# Mutating a minibinder against bacterial flagellar protein FlgN

Target sequence: MSLGNRELYTLIESHRSILIKIYDSSIEISKLDLDSDYVLLDQILEMREALFNELSSLYAKIEMIKEGVGQEEFLSAYKENDRYIDMILEMDNRNRNSIEKFGKMLNSEKLYLMNKKKAVGNYKISDIKKSKFFDRIS

Starting binder: MSPSESGETPLARHQRKLALRWLSLQIESTEMRVRRKRQSGDADEEEIEALEERIAELKRERDALL

The two are predicted to dock like this:
Amino acid sequence: MSLGNRELYTLIESHRSILIKIYDSSIEISKLDLDSDYVLLDQILEMREALFNELSSLYAKIEMIKEGVGQEEFLSAYKENDRYIDMILEMDNRNRNSIEKFGKMLNSEKLYLMNKKKAVGNYKISDIKKSKFFDRIS
Amino acid sequence: MSPSESGETPLARHQRKLALRWLSLQIESTEMRVRRKRQSGDADEEEIEALEERIAELKRERDALL
């Protein structure tokens, strides 16, 4: 009699577990130094693609069977998932704003000049090595 | 027209918002990576083209959800 309800609650719990992982990654993104950690940012976002695909699959399954419970019961069981979704949306809006601000700084002549000075400092040894020096001075 | 046809369910709306926010982050991060590579002058043109194609794919996915 409650077989559909057990499956629905299991799916909701799995869905919440994925949301928690996504939220944790949003917190990690907010802690990154975008100047030095941009590769790590890309890796975190790529890992989240798998999590989002799993989330979409769980969502589709939940939609198929949620009609087996009353709307009030479903909304009550899903409330914590809903809260995590709102937290993710808020944190990632802040993360997007930070990335956008950093992108504007990359266009700054000051930042460009600072990066060029740093590259010249590293340049003295690795550019004397044949391939980099040969290829890239101009 | 049915009353349920006038709008998404709350669950569907949240899933779409999550997908849109995820895609927005991917687009911004990938565009930043292209900008860095172009400014460095060290960029492999093939790599830039792949990143730009990735951005176009992400934007098509975003637009499909709007």

All structures and binding effects described here are computed predictions, not measurements.

## Mutant 1

Problem: What happens when the starting binder's first helix receives Leu11 to Asn and Arg36 to Trp?

Solution: Computed binding stays about level, so the starting design remains the running best. The binder adopts a different pose. Position 11 trades the target's Tyr59, Glu63 and Tyr78 for Gln71. Trp36 loses arginine's hydrogen bond to the target's Leu34 backbone but lies against Tyr38, Leu41, Leu45, Ile99 and Phe102, a hydrophobic patch that may compensate.

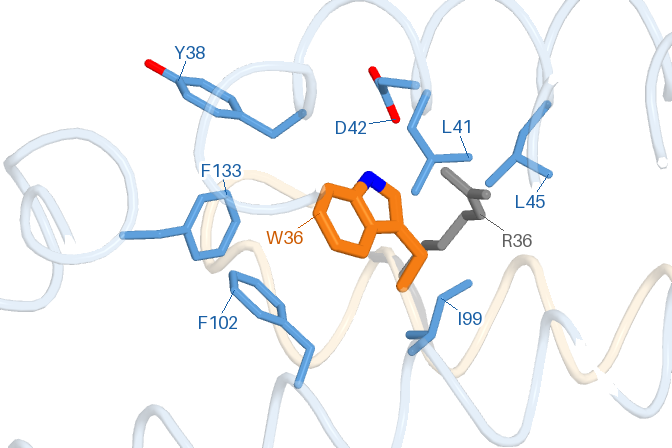
Arg36 to Trp near the target's Tyr38, Leu41 and Phe102, with the old binder overlaid on the new pose (old side chain gray, new orange, target residues blue). In every panel, a dashed line is a polar contact in that particular model; the text counts only contacts that most of the models share.

## Mutant 2

Problem: How do Leu25 to Phe and Glu28 to Lys, midway along the first helix, affect the binder?

Solution: Computed binding goes down sharply, and no reliable pose emerges. Leu25 normally nestles among the target's Leu45, Asp92, Asn95 and Arg96, where a ring may not fit. Glu28 lies against the target's Arg96 and Ile99, so lysine might be repelled by the arginine.

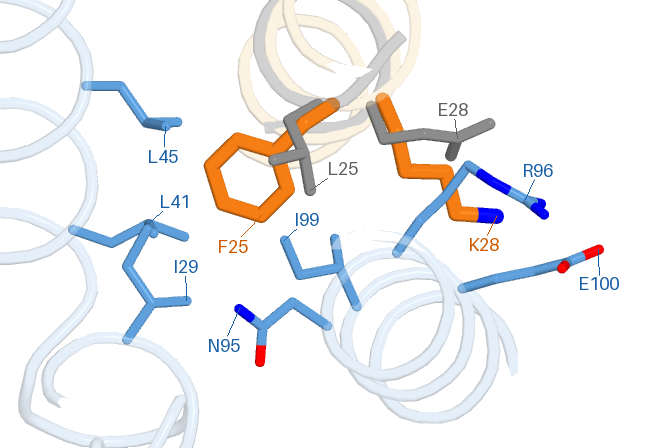
Leu25 to Phe and Glu28 to Lys, overlaid on the earlier pose near the target's Leu45, Arg96 and Ile99.

## Mutant 3

Problem: What if Leu25 to Phe is paired instead with Ala19 to Leu, in the same helix?

Solution: The mutant is far inferior by the score, again without a dependable pose. Ala19 only grazes the target's Phe52, and leucine could crowd it. The shared Phe25 is the likelier cause, though it is never tested alone.

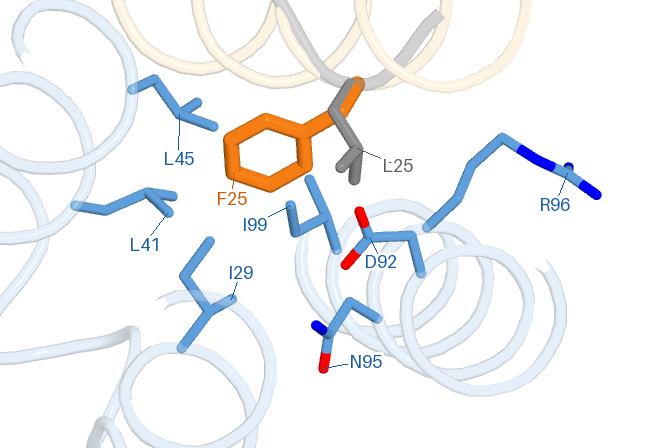
Leu25 to Phe, overlaid on the earlier pose near the target's Leu45, Asp92 and Asn95.

## Mutant 4

Problem: What follows from Gln15 to Lys and Arg21 to Met in the first helix?

Solution: Computed binding goes up substantially, and both mutations enter the running best. Lys15 still rests on the target's Tyr59 but lacks glutamine's hydrogen bond to the target's His15. Arg21 hydrogen-bonds to the target's Leu89 backbone, yet sits near the like-charged Arg96. Neutral Met21 lies along the target's Asp92, Asn93 and Arg96. Relief of that repulsion plausibly helps, although the two mutations cannot be credited separately.

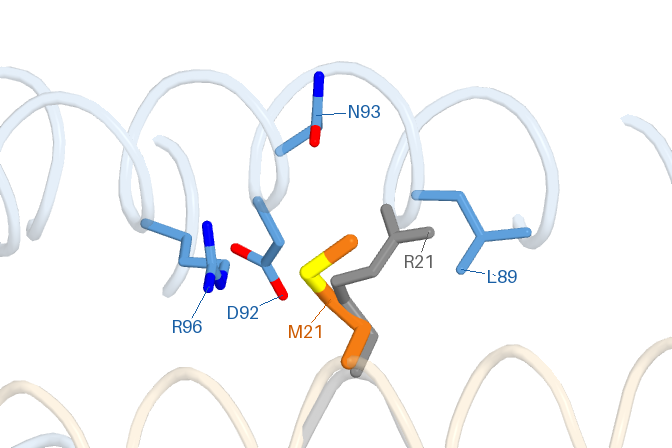
Arg21 to Met beside the target's Leu89, Asp92, Asn93 and Arg96.

## Mutant 5

Problem: Late in the first helix, what is the effect of Arg35 to Ser and Arg36 to Val?

Solution: Computed binding hardly moves, and neither mutation is kept. Arg35 only brushes the target, whereas Ser35 touches its Leu106 and hydrogen-bonds to Asn107. Val36 gives up a salt bridge with the target's Asp35 and hydrogen bonds to its backbone, settling against Tyr38 and Leu106. The gains and losses may cancel.

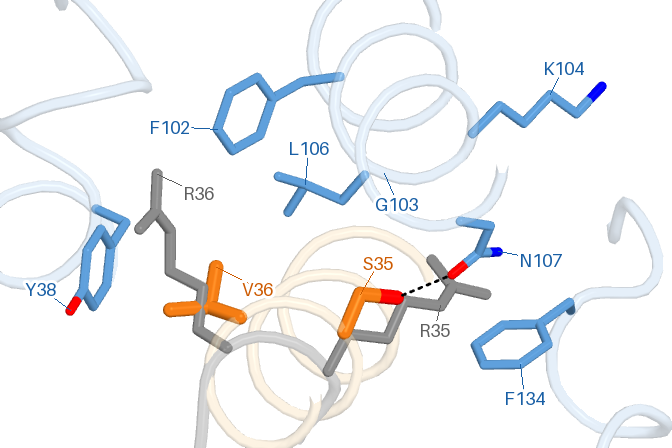
Arg35 to Ser and Arg36 to Val near the target's Tyr38, Leu106 and Asn107.

## Mutant 6

Problem: How does the first helix respond to Leu11 to Glu and Leu18 to His?

Solution: The mutant is roughly equal by the score, so the running best stands. The pose changes: Glu11 meets the target's Gln71, while position 18 leaves the target's hydrophobic Ile85, Ile88 and Leu89 for Tyr59. Since the binder sits differently, this tie does not show that polar residues suit the original sites.

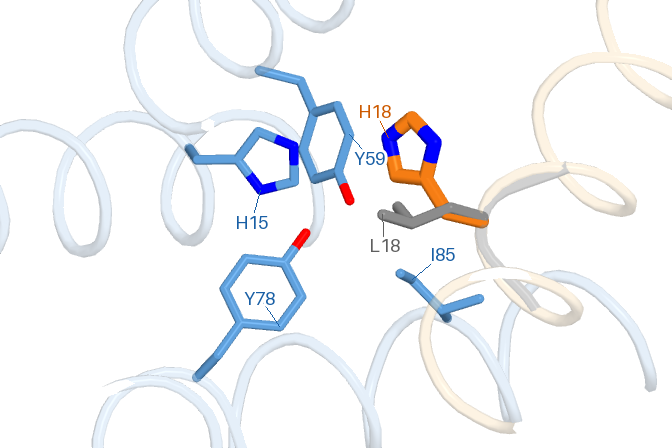
Leu18 to His near the target's Tyr59 and Ile85, with the old binder overlaid on the new pose.

## Mutant 7

Problem: What do Glu28 to Met and Arg33 to His, both in the first helix, do?

Solution: Computed binding goes down steeply, in an altered pose. Glu28 lies by the target's Ile99 and the like-charged Glu100, whereas Met28 reaches Asp92 and Arg96. Arg33 forms a salt bridge with the target's Asp42, but the shorter, mostly neutral histidine holds no lasting contact. Losing that bridge may outweigh any relief from repulsion.

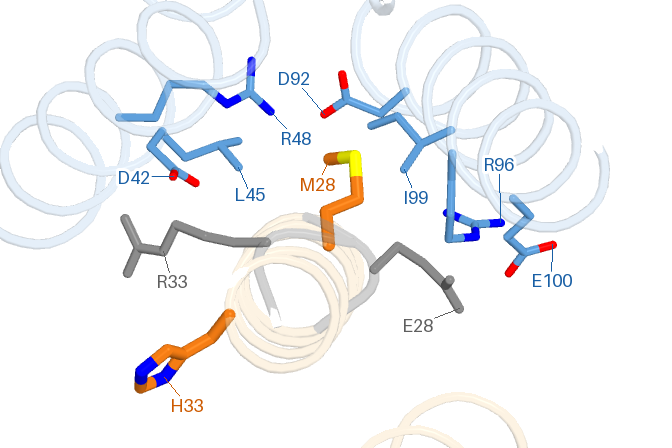
Glu28 to Met and Arg33 to His with the target's Asp42, Asp92, Arg96 and Glu100.

## Mutant 8

Problem: How does the binder fare with Ala12 to Ser and Arg33 to Leu in that helix?

Solution: It is inferior by the score. Position 12 goes from skimming the target's Glu63 to a backbone hydrogen bond with Tyr59. Leu33 touches the target's Tyr38 but cannot pair with Asp42, and the binder's Ser29 loses its hydrogen bond to that aspartate too. Both replacements of Arg33 thus suggest that Asp42 needs a charged partner.

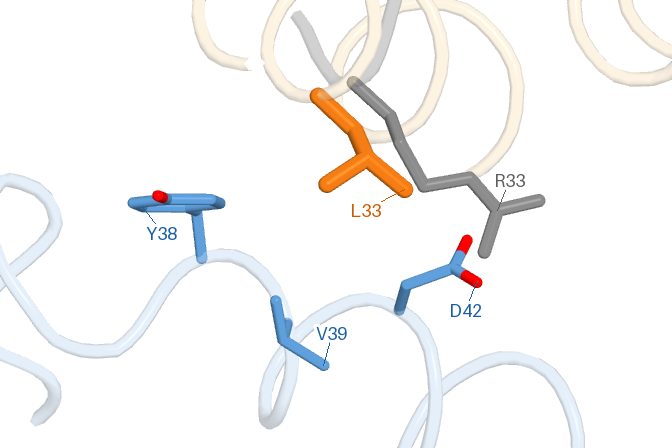
Arg33 to Leu near the target's Tyr38 and Asp42.

## Mutant 9

Problem: What results from Leu25 to Tyr together with Arg35 to Thr, further along the helix?

Solution: Computed binding goes down a long way, and the pose is uncertain. Arg35 has little contact to lose. Leu25 fits against the target's Asp92, Asn95 and Arg96, where tyrosine, like phenylalanine, may be too bulky.

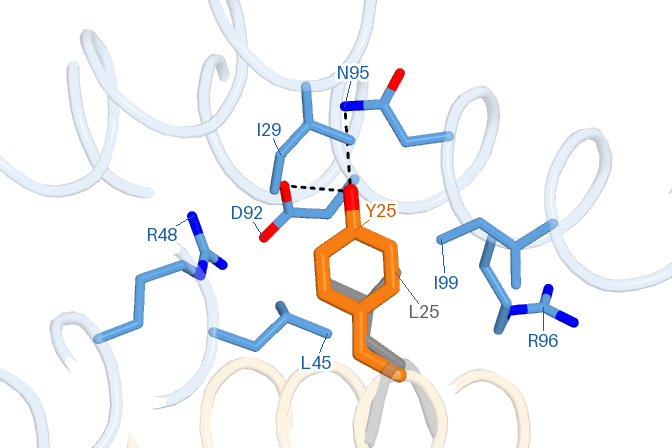
Leu25 to Tyr among the target's Leu45, Asp92, Asn95 and Arg96.

## Mutant 10

Problem: What happens when first-helix neighbors change, Lys17 to Gln and Leu18 to Trp?

Solution: The score places this mutant far below the running best. The pose shifts, carrying position 17 from the target's Leu89 to Glu49, and position 18 from Ile85, Ile88 and Leu89 to Asp92 and Arg96. The binder's Trp22 also loses the target's Leu45 and Phe52. The large new ring may push the helix out of place.

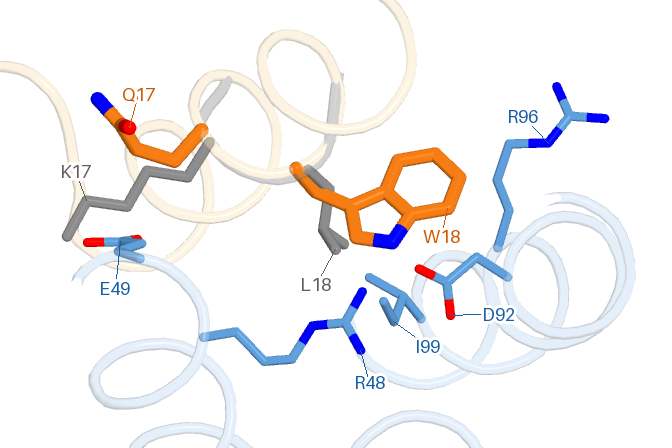
Lys17 to Gln and Leu18 to Trp near the target's Glu49, Asp92 and Arg96, with the old binder overlaid on the new pose.

## Mutant 11

Problem: What do Lys15 to Asn and Leu18 to Ile, one helical turn apart, bring?

Solution: Computed binding goes down. Asn15 still touches the target's Tyr59, and Ile18 keeps leucine's partners while adding the target's Phe52, so the contacts do not explain the drop. Lysine's length or leucine's stronger helix preference might matter.

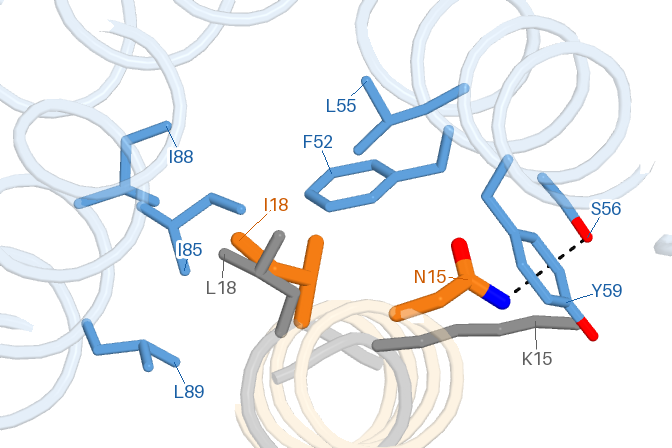
Lys15 to Asn and Leu18 to Ile near the target's Phe52, Tyr59 and Ile85.

## Mutant 12

Problem: What is the outcome of Leu18 to Phe with Gln39 to Phe, near the first helix's end?

Solution: This mutant is markedly inferior by the score. Phe18 retains the old partners and adds the target's Leu19, Phe52 and Leu55, while the binder's Trp22 loses the target's Leu45. Phe39 forfeits glutamine's hydrogen bond to the target's Leu106 backbone and finds no stable replacement. Crowding at 18, the loss at 39, or both could be responsible.

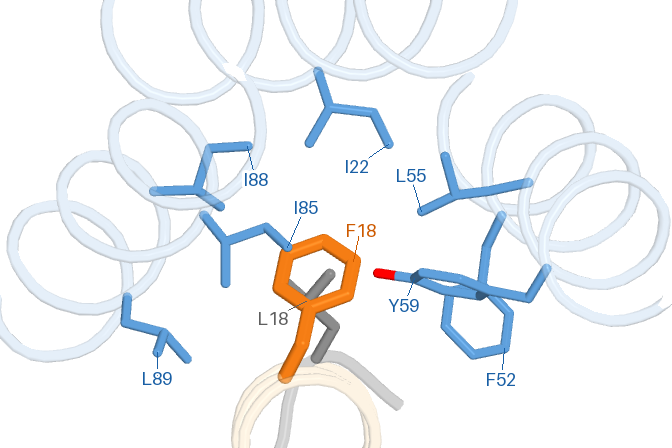
Leu18 to Phe among the target's Phe52, Leu55, Ile85 and Ile88.

## Mutant 13

Problem: How do Arg35 to Gln in the first helix and Arg54 to Leu in the second play out?

Solution: Computed binding goes down heavily, leaving no trustworthy pose. In the running best, Arg35 just skims the target's Gly103, Lys104 and Asn107, and Arg54 has no persistent target contact. The contacts offer no explanation.

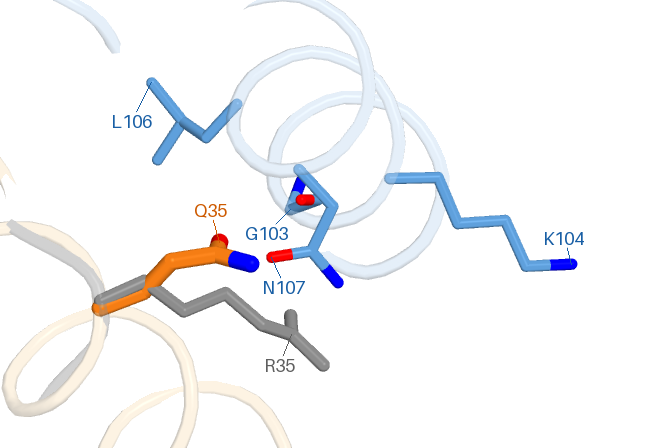
Arg35 to Gln, overlaid on the earlier pose near the target's Gly103, Lys104 and Asn107.

## Mutant 14

Problem: What comes of Leu25 to Lys and Glu28 to Asp, in the middle of the first helix?

Solution: The mutant is much inferior by the score and cannot be placed reliably. Lys25 would put a positive charge where leucine touches the target's Arg96. Asp28 keeps the negative charge near the target's Glu100, with less chain to rest on Ile99. Either could hurt.

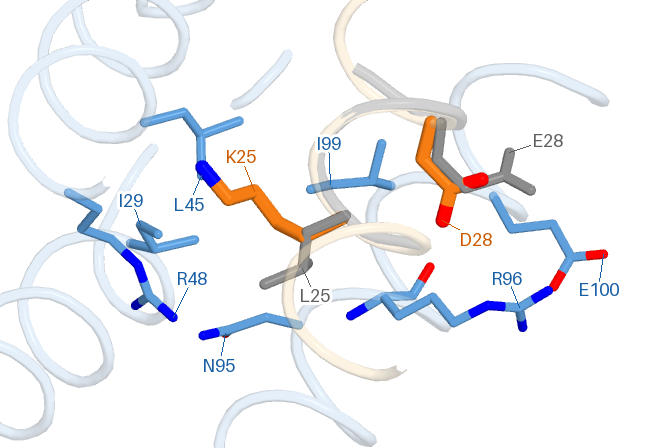
Leu25 to Lys and Glu28 to Asp, overlaid on the earlier pose near the target's Arg96, Ile99 and Glu100.

## Mutant 15

Problem: What about Lys15 to Ala and Leu25 to Asn in the same helix?

Solution: Once more computed binding goes down sharply, with the pose unresolved. Alanine may be too short to cover the target's Tyr59. Asparagine approaches leucine's size but is polar. With aromatic, charged and polar replacements all faring badly, position 25 seems to need both leucine's shape and its hydrophobicity, though each came with a second mutation.

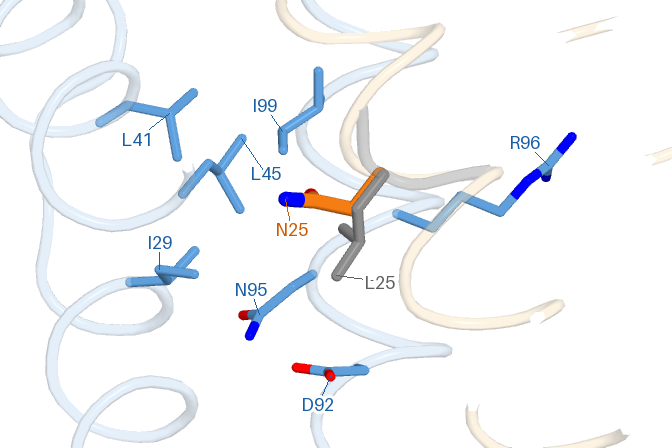
Leu25 to Asn, overlaid on the earlier pose near the target's Leu45, Asp92 and Asn95.

## Mutant 16

Problem: Near opposite ends of the first helix, what do Pro10 to Leu and Arg35 to Glu do?

Solution: The mutant is superior by the score and becomes the running best, with both mutations kept. Pro10 has no regular partner, but Leu10 leans on the target's Tyr78. The binder's His14 gains a hydrogen bond to that tyrosine, and its Thr9 meets the target's Glu63. Glu35 rests against the target's Asn107, and its charge may suit nearby Lys104. Either end could account for the gain.

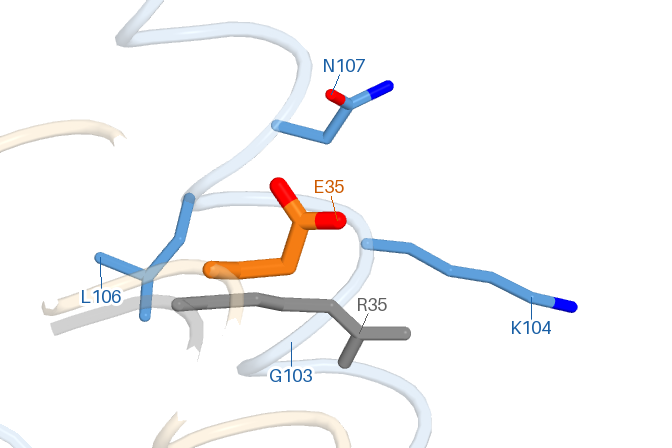
Arg35 to Glu beside the target's Lys104 and Asn107.

## Mutant 17

Problem: What changes with Ser6 to Arg in the opening loop and Leu11 to Pro in the first helix?

Solution: Computed binding is essentially unchanged, and the running best stays. Position 6 has no consistent target contact either way. Pro11 keeps the target's Tyr59, Phe74 and Tyr78 but loses Ile62, Glu63 and Lys66. Proline is often tolerated at a helix's start, and position 11 appears forgiving.

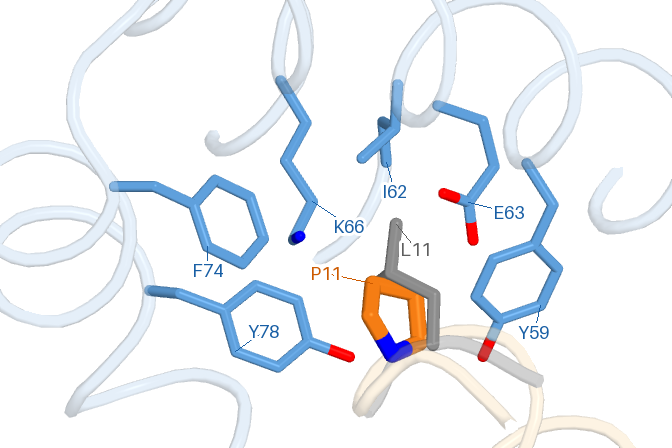
Leu11 to Pro near the target's Tyr59, Phe74 and Tyr78.

## What the predictions favor against FlgN

Mutant 16 is the overall best, carrying Pro10 to Leu, Gln15 to Lys, Arg21 to Met and Arg35 to Glu. Its computed binding is far above the start's, and its interface is predicted with confidence.

Final binder: MSPSESGETLLARHKRKLALMWLSLQIESTEMRVERKRQSGDADEEEIEALEERIAELKRERDALL

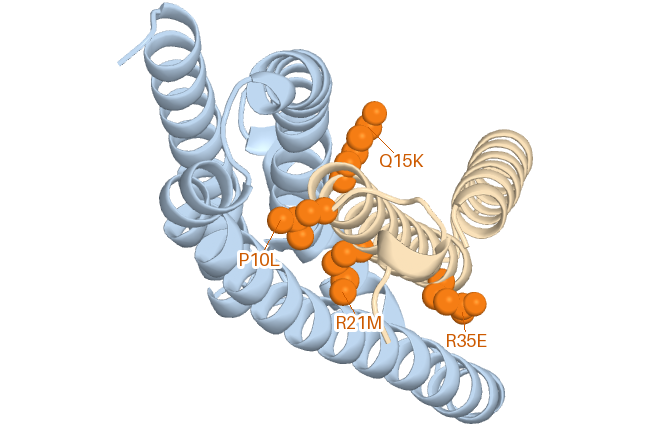
The final complex, with the target pale blue, the binder pale orange and side chains differing from the start as orange spheres.

The binder's first helix carries the interface, though paired mutations make each position's preference an inference. At its center, the predictions favor Leu18 against the target's Ile85, Ile88 and Leu89, and Leu25 by its Leu45 and Asn95. Between them, the unmutated Trp22 covers the target's Arg48, Glu49 and Phe52. Neutral Met21 appears to suit the target's Arg96, and positive Arg33 its Asp42, while no tested mutant improves on Glu28.

Toward the ends, the predictions favor hydrophobic Leu10 on the target's Tyr78, long Lys15 on its Tyr59, and acidic Glu35 by its Asn107. Positions 11 and 36 accept varied side chains, sometimes in another pose. The changes to avoid are large aromatic rings at 18, any of the tested replacements for Leu25, and loss of the salt bridge at 33.